Designing a minibinder against a thioredoxin-like protein

The target is a thioredoxin-like protein from Arcicella.

Target sequence: MIKQFIIIFLLTSSLKGYAQDIVSASFFTGSYKDLLQEAKRLKKPIILDFSASWCSPCIKMDKETYSDELIASIISLKYFAYKVDVEELEGMEIADKYKVAQFPTTLFLDYNGKTVGRLKGFYPPEYFIKILEMNPSKRKGIFRKEENLDALITSL

Starting binder: MLSDEEKLERARQLAAEDAEDPDSLKVLMPGTFSGIDPSGRRYLNYIFEDKDDNLYLVTLSVQ

Backbone model:
Amino acid sequence: MIKQFIIIFLLTSSLKGYAQDIVSASFFTGSYKDLLQEAKRLKKPIILDFSASWCSPCIKMDKETYSDELIASIISLKYFAYKVDVEELEGMEIADKYKVAQFPTTLFLDYNGKTVGRLKGFYPPEYFIKILEMNPSKRKGIFRKEENLDALITSL
Amino acid sequence: MLSDEEKLERARQLAAEDAEDPDSLKVLMPGTFSGIDPSGRRYLNYIFEDKDDNLYLVTLSVQ
Repeated sequence: MIKQFIIIFLLTSSLKGYAQDIVSASFFTGSYKDLLQEAKRLKKPIILDFSASWCSPCIKMDKETYSDELIASIISLKYFAYKVDVEELEGMEIADKYKVAQFPTTLFLDYNGKTVGRLKGFYPPEYFIKILEMNPSKRKGIFRKEENLDALITSL
Repeated sequence: MLSDEEKLERARQLAAEDAEDPDSLKVLMPGTFSGIDPSGRRYLNYIFEDKDDNLYLVTLSVQ
């Protein structure tokens, strides 16, 4: 009796997991408010993907990096992922809230919605996976610099 | 205008500012059009790695 219940429970859990893994990247389809509520309830961190249809590096990020089998598996297992379309009013408001000004941007939030990491621009899958493995909230072993070349050219 | 080689060297110099061992820096990603903003400003991403597997992410931008 008990042994049979355990076997059935394990089998059904496995099948349900396989069905969920078929969905690419598993981007959350509810509202941003619902996303924040679910993340807090399940204590799961969040990835926000800020994008626009006129942004060719955003399209490349979607097709190459977020569609990578290993990356999609890690994201689906560990995070709630959410697409922020900055051409929509809600997406513009979210981008303003987090001071996102270039696209694509990948924002890492804890389950309370607080920023713990920010990755600006397209990165190919092989390098994005390295960044994910280093856990942006800890920031150990990742260093960042930015420069506007217009200012450098002007100073010369 | 800076050439691709000059931009890479500038990105390396920026990475070196944070590096404990700047001479060990190897380029993993030699500058890729990686981002854009609403004004059309283009962003180039570079990745360097040192001997201890630390990553150095550099972004250069130009109108």

All structures and binding effects described here are computed predictions, not measurements.

The first design makes the swap L14Y in the binder's helix, where Leu14 rests against target Lys145 and Glu147. Predicted engagement of the target intensifies, and the swap is kept. Tyr14 lies against target Arg144 and hydrogen-bonds to Glu146, so a ring with a polar tip may suit this charged stretch. The pose also shifts, and the binder's fourth strand takes new backbone partners, so the gain may not be purely local.

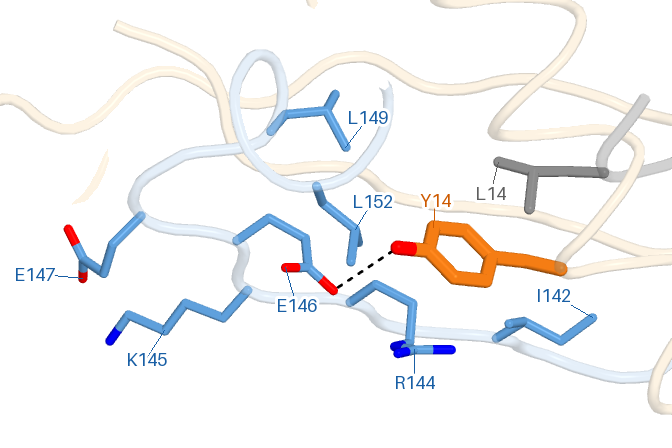
L14Y near target Arg144 and Glu146, with the old side chain gray, the new one orange and target residues blue. Throughout, dashed lines are the polar contacts of just the one model drawn; only those that persist from model to model count as bonds in the text.

The next design pairs R10T with L28W. Binder Arg10, in the helix, grazes target Glu146, while Leu28, in the first strand, contacts target Tyr127 and Lys130. From what the model says, the pair likely diminishes binding greatly, and it is dropped. Thr10 reaches target Leu149 and Trp28 keeps the leucine's partners, while binder Asn54 leaves target Lys138. These small changes do not explain so large a loss.

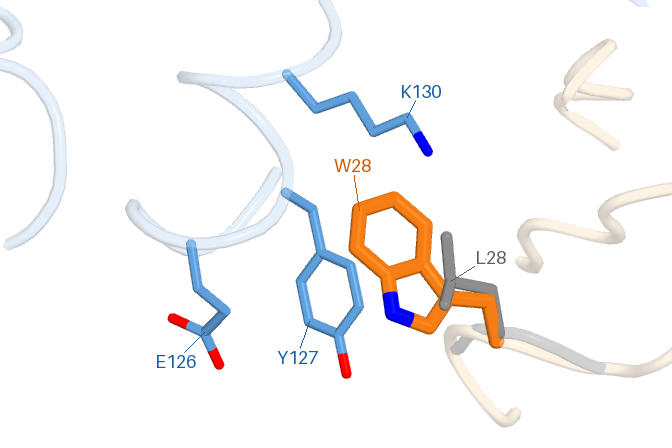
L28W beside target Tyr127 and Lys130.

In the binder's second strand, S34T replaces a serine that lies against target Gly121 and pairs its backbone with Phe122. If this swap were made, binding would probably be severely compromised, so serine stays. Thr34 holds those contacts, but binder Thr32, Phe33 and Ile36 lose target Phe122, Pro57 and Trp54, respectively. The extra methyl group may unseat a closely fitted strand.

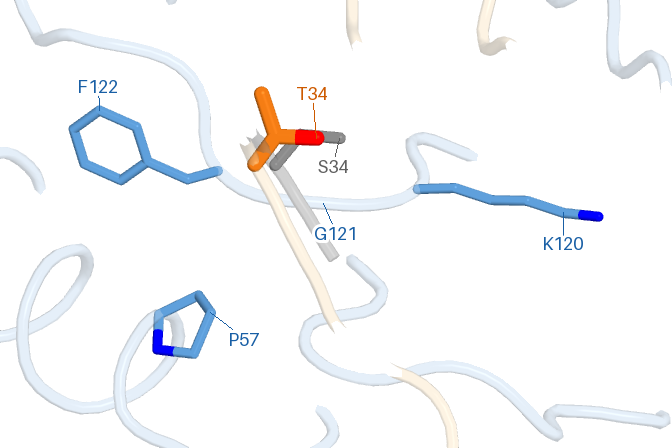
S34T beside target Gly121 and Phe122.

L57F changes the fourth strand, where binder Leu57 nestles against target Tyr123 and Ile131 and makes backbone hydrogen bonds with Lys140 and Ile142. When it is introduced into the best design so far, predicted binding is greatly weakened, and leucine is retained. Phe57 additionally reaches target Leu119 but loses the backbone bonds. The larger ring probably props the paired strands apart.

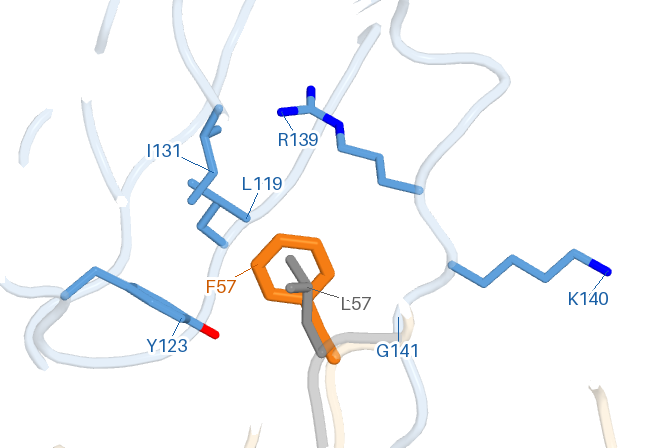
L57F among target Leu119, Tyr123 and Ile131.

On the same strand, N54Q and V58Y replace residues that touch target Lys138 and Ile142, respectively. Modelled engagement wanes, and neither is kept. Gln54 only brushes target Arg139 and Gly141, Tyr58 finds no lasting partner, and binder Asp52 loses its bond to target Lys138. New contacts from the binder's helix apparently fail to compensate, though either swap could be responsible.

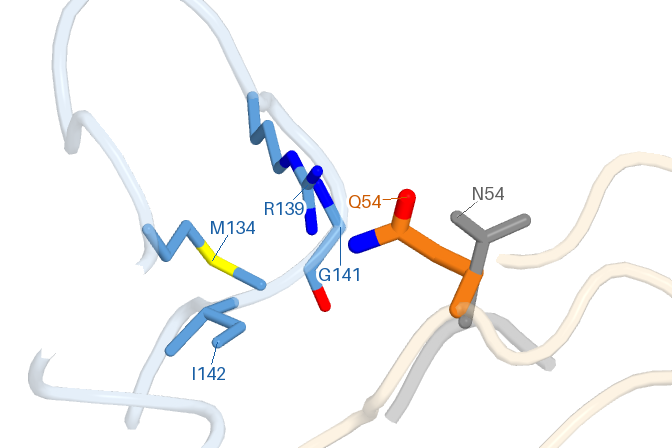
N54Q near target Arg139 and Gly141, with the old binder laid onto the new pose.

F33P replaces a second-strand ring that sits against target Pro57. The model says this likely diminishes binding, so Phe33 stays. Pro33 makes only glancing contact with target Phe122. Losing the aromatic surface plausibly matters, and proline also tends to fit poorly in strands.

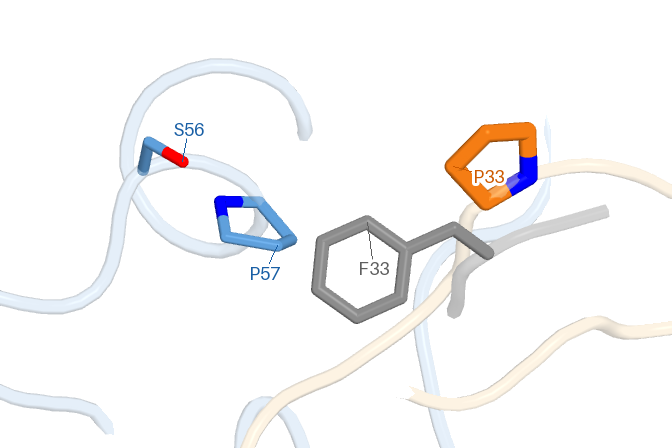
F33P near target Ser56 and Pro57.

Now take E17W with L57A. Binder Glu17 forms a salt bridge from the helix to target Arg144, and Leu57 contacts target Tyr123 and Ile131. With both swaps, binding would probably be badly compromised, and they are set aside. The model cannot place this binder reliably. Losing either the charge pair or the hydrophobic packing could be the cause.

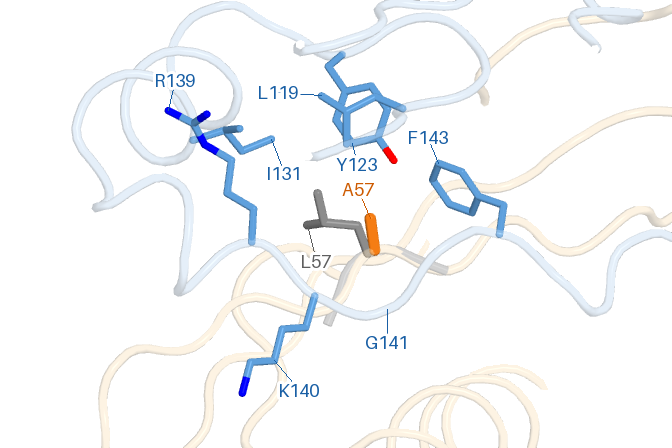
L57A with target Tyr123 and Ile131.

N45D alters the third strand, where binder Asn45 hydrogen-bonds to the backbone of target Lys120 and Phe122 and touches Tyr123. When it enters the best design so far, computed binding weakens sharply, so Asn45 stays. No dependable pose emerges. Aspartate has nearly the same shape, but it cannot donate side-chain hydrogen bonds, and its charge probably sits badly near backbone carbonyls.

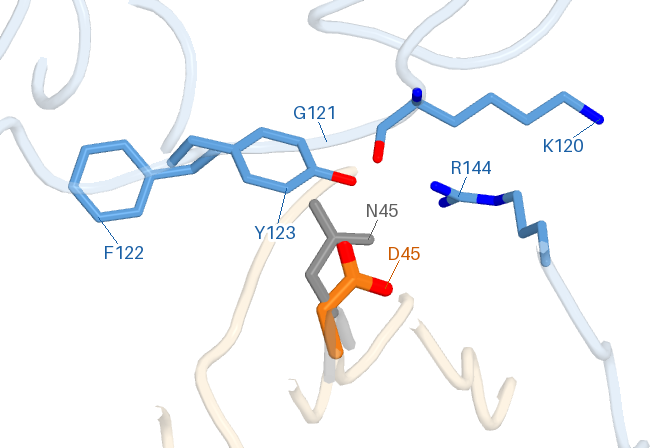
N45D with target Lys120, Phe122 and Tyr123.

K7R comes together with P38K. Binder Lys7, in the helix, has no stable target partner, while Pro38, in a loop, rests on target Trp54 and Phe103. Predicted engagement intensifies, and both swaps join L14Y. Arg7 forms a salt bridge with target Glu146, and Lys38 lies against target Trp54. The new charge pair may help, but neither swap is tested alone.

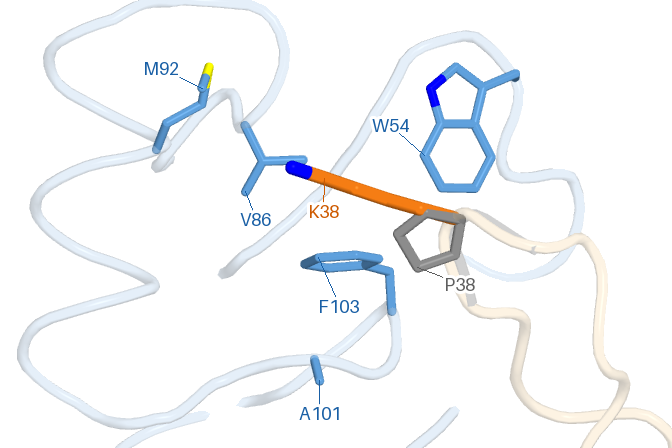
P38K near target Trp54 and Phe103.

Y43L replaces a third-strand tyrosine that contacts target Gln102. According to the model, it likely enhances binding, and it is carried forward. Leu43 still touches Gln102, while binder Lys38 trades target Trp54 for Ala101 and Phe103, pairing its backbone with Ala101. The smaller side chain may let the neighbouring loop settle, despite some lost packing elsewhere.

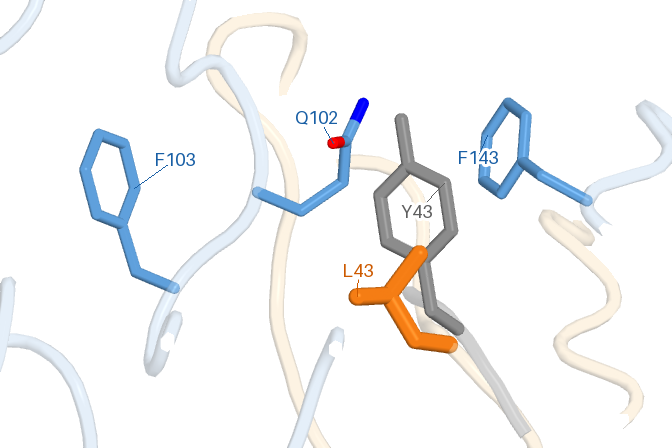
Y43L beside target Gln102 and Phe103.

Consider D18Y with L60Y. Binder Asp18, in the helix, leans on target Ile142, and Leu60, in the fourth strand, skims target Arg144. If both were made, binding would probably suffer greatly, so they are dropped. Tyr18 has no steady partner, Tyr60 reaches target Ile153, and binder Leu2 and Arg41 lose target Glu146. The added bulk may displace this stretch of the target.

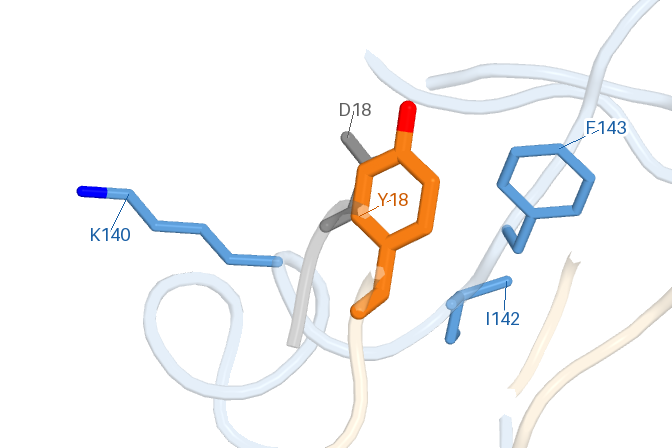
D18Y near target Lys140 and Ile142.

Another design combines D18G with R41N. Binder Asp18 touches target Ile142, while Arg41, in the third strand, bonds to the backbone of target Glu146 and lies against the similarly charged Lys145. When the pair is introduced, predicted binding is essentially unchanged, and it is not adopted. Gly18 makes a backbone hydrogen bond to target Lys140, and Asn41 has no lasting contact. The new bond and relief of repulsion may offset the losses.

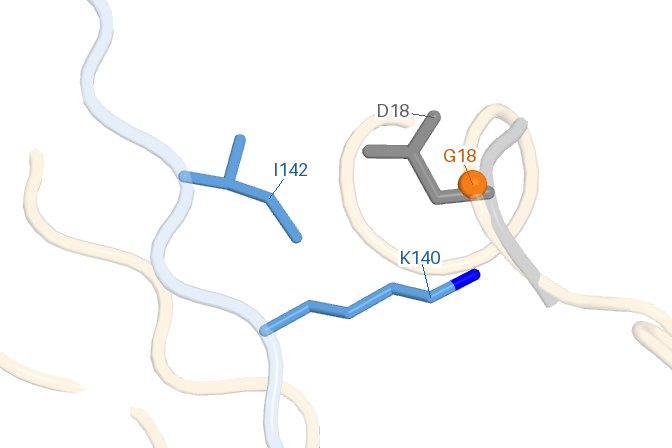
D18G near target Lys140 and Ile142.

D52N and N54S both involve target Lys138, which has a backbone hydrogen bond with the binder's loop residue Asp52 and also touches binder Asn54. Modelled engagement persists about unchanged, and the best design so far stands. Asn52 keeps the bond, while Ser54 hardly reaches the lysine. These side chains seem to matter little, provided the backbone bond survives.

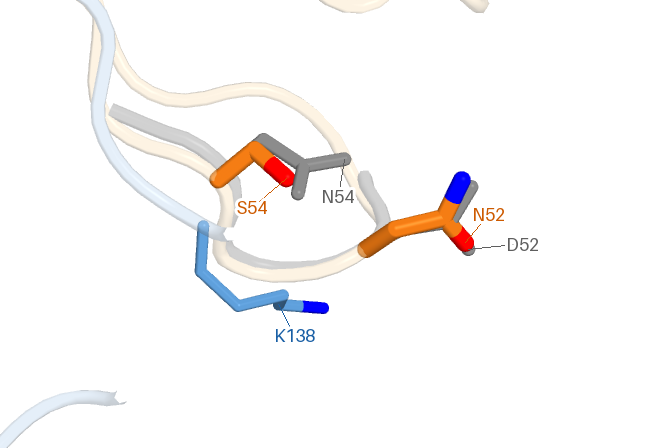
D52N and N54S beside target Lys138.

I36P changes the second strand, where binder Ile36 sits against target Trp54 and pairs its backbone with Phe103. From what the model says, it likely diminishes binding, so isoleucine stays. Pro36 has no stable contact, and binder Ser34 loses its backbone pairing with target Phe122, although binder Thr32 gains packing. Proline lacks an amide hydrogen, which probably helps unravel the pairing.

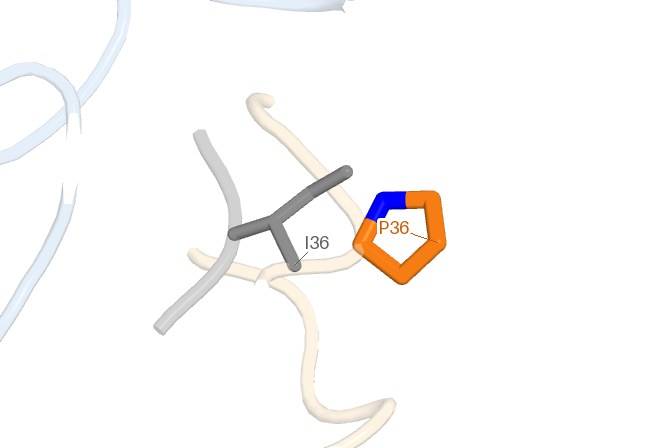
I36P, with the old binder laid onto the new pose and no target residue close enough to draw.

N45D returns, now alongside K7R, P38K and Y43L. Binder Asn45 still bonds to the backbone of target Lys120 and Phe122. If the swap were made here, binding would probably be severely compromised, and it is rejected. Again there is no reliable pose, suggesting that gains elsewhere cannot replace this amide.

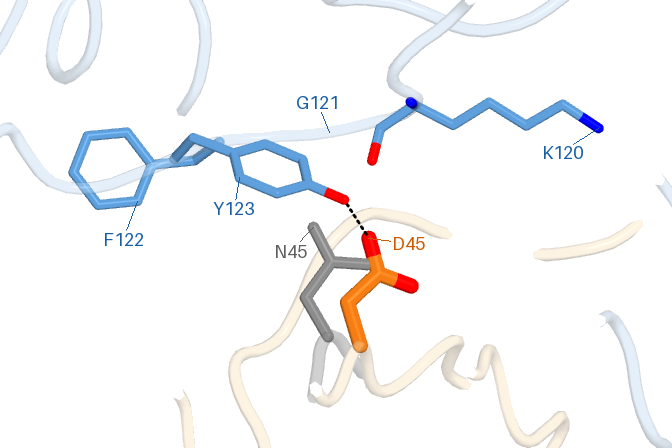
N45D with target Lys120, Gly121 and Phe122.

G35F is paired with L55A. Binder Gly35, in the second strand, lightly touches target Pro57, Phe103 and Pro104. Binder Leu55, in the fourth, contacts target Lys130 and Met134 and pairs its backbone with Lys138 and Lys140. When both enter the best design so far, computed binding is greatly weakened, and neither is kept. The model settles on no trustworthy pose. Crowding at position 35 or lost packing at 55 could explain it.

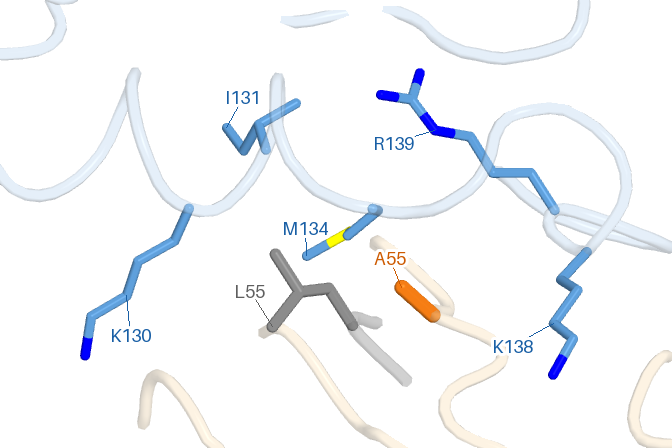
L55A with target Lys130 and Met134.

K38R exchanges the binder's loop lysine, which now forms a salt bridge with target Asp96 besides contacting Ala101 and Phe103. Predicted engagement remains about the same, so lysine stays. Arg38 preserves these contacts and adds a hydrogen bond to the backbone of target Val100. Either long, positive side chain appears to serve.

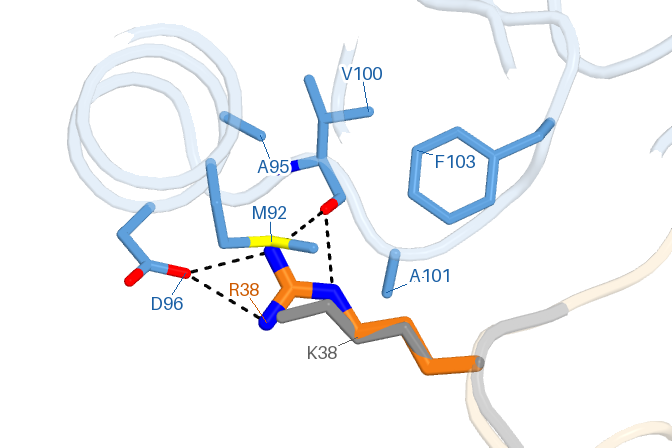
K38R near target Asp96, Val100 and Ala101.

The best design overall carries K7R, L14Y, P38K and Y43L. It is predicted to bind far better than the start, with a confidently modelled interface.

Final binder: MLSDEERLERARQYAAEDAEDPDSLKVLMPGTFSGIDKSGRRLLNYIFEDKDDNLYLVTLSVQ

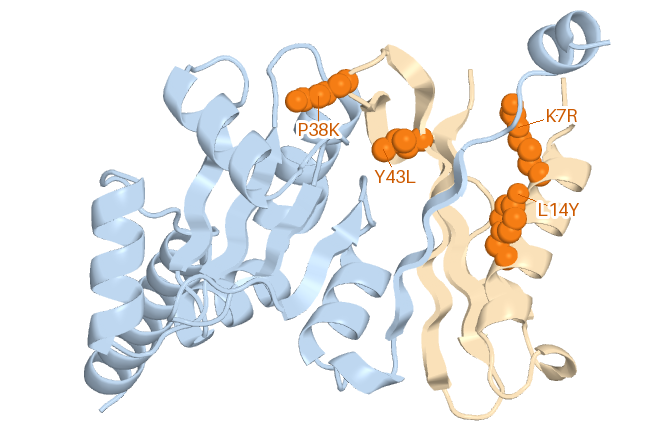
The final complex, with the target pale blue, the binder pale orange and side chains that differ from the start as orange spheres.

The predictions favor a binder that preserves backbone pairing: its second strand with target Phe103 and Phe122, and its fourth with the target stretch from Lys138 to Glu146. Single swaps support keeping an aromatic ring at binder position 33, a small serine at 34, isoleucine over proline at 36, a hydrogen-donating amide at 45 and leucine over a larger ring at 57. The case for binder Glu17, Gly35 and Leu55 rests only on paired swaps.

Around this core, the predictions favor tyrosine at binder position 14 against target Arg144, leucine at 43 against target Gln102, and, taken together, arginine at 7 and a long positive side chain at 38, facing target Glu146 and Asp96. They disfavor proline in the second strand, negative charge at 45 and extra bulk at 34 or 57.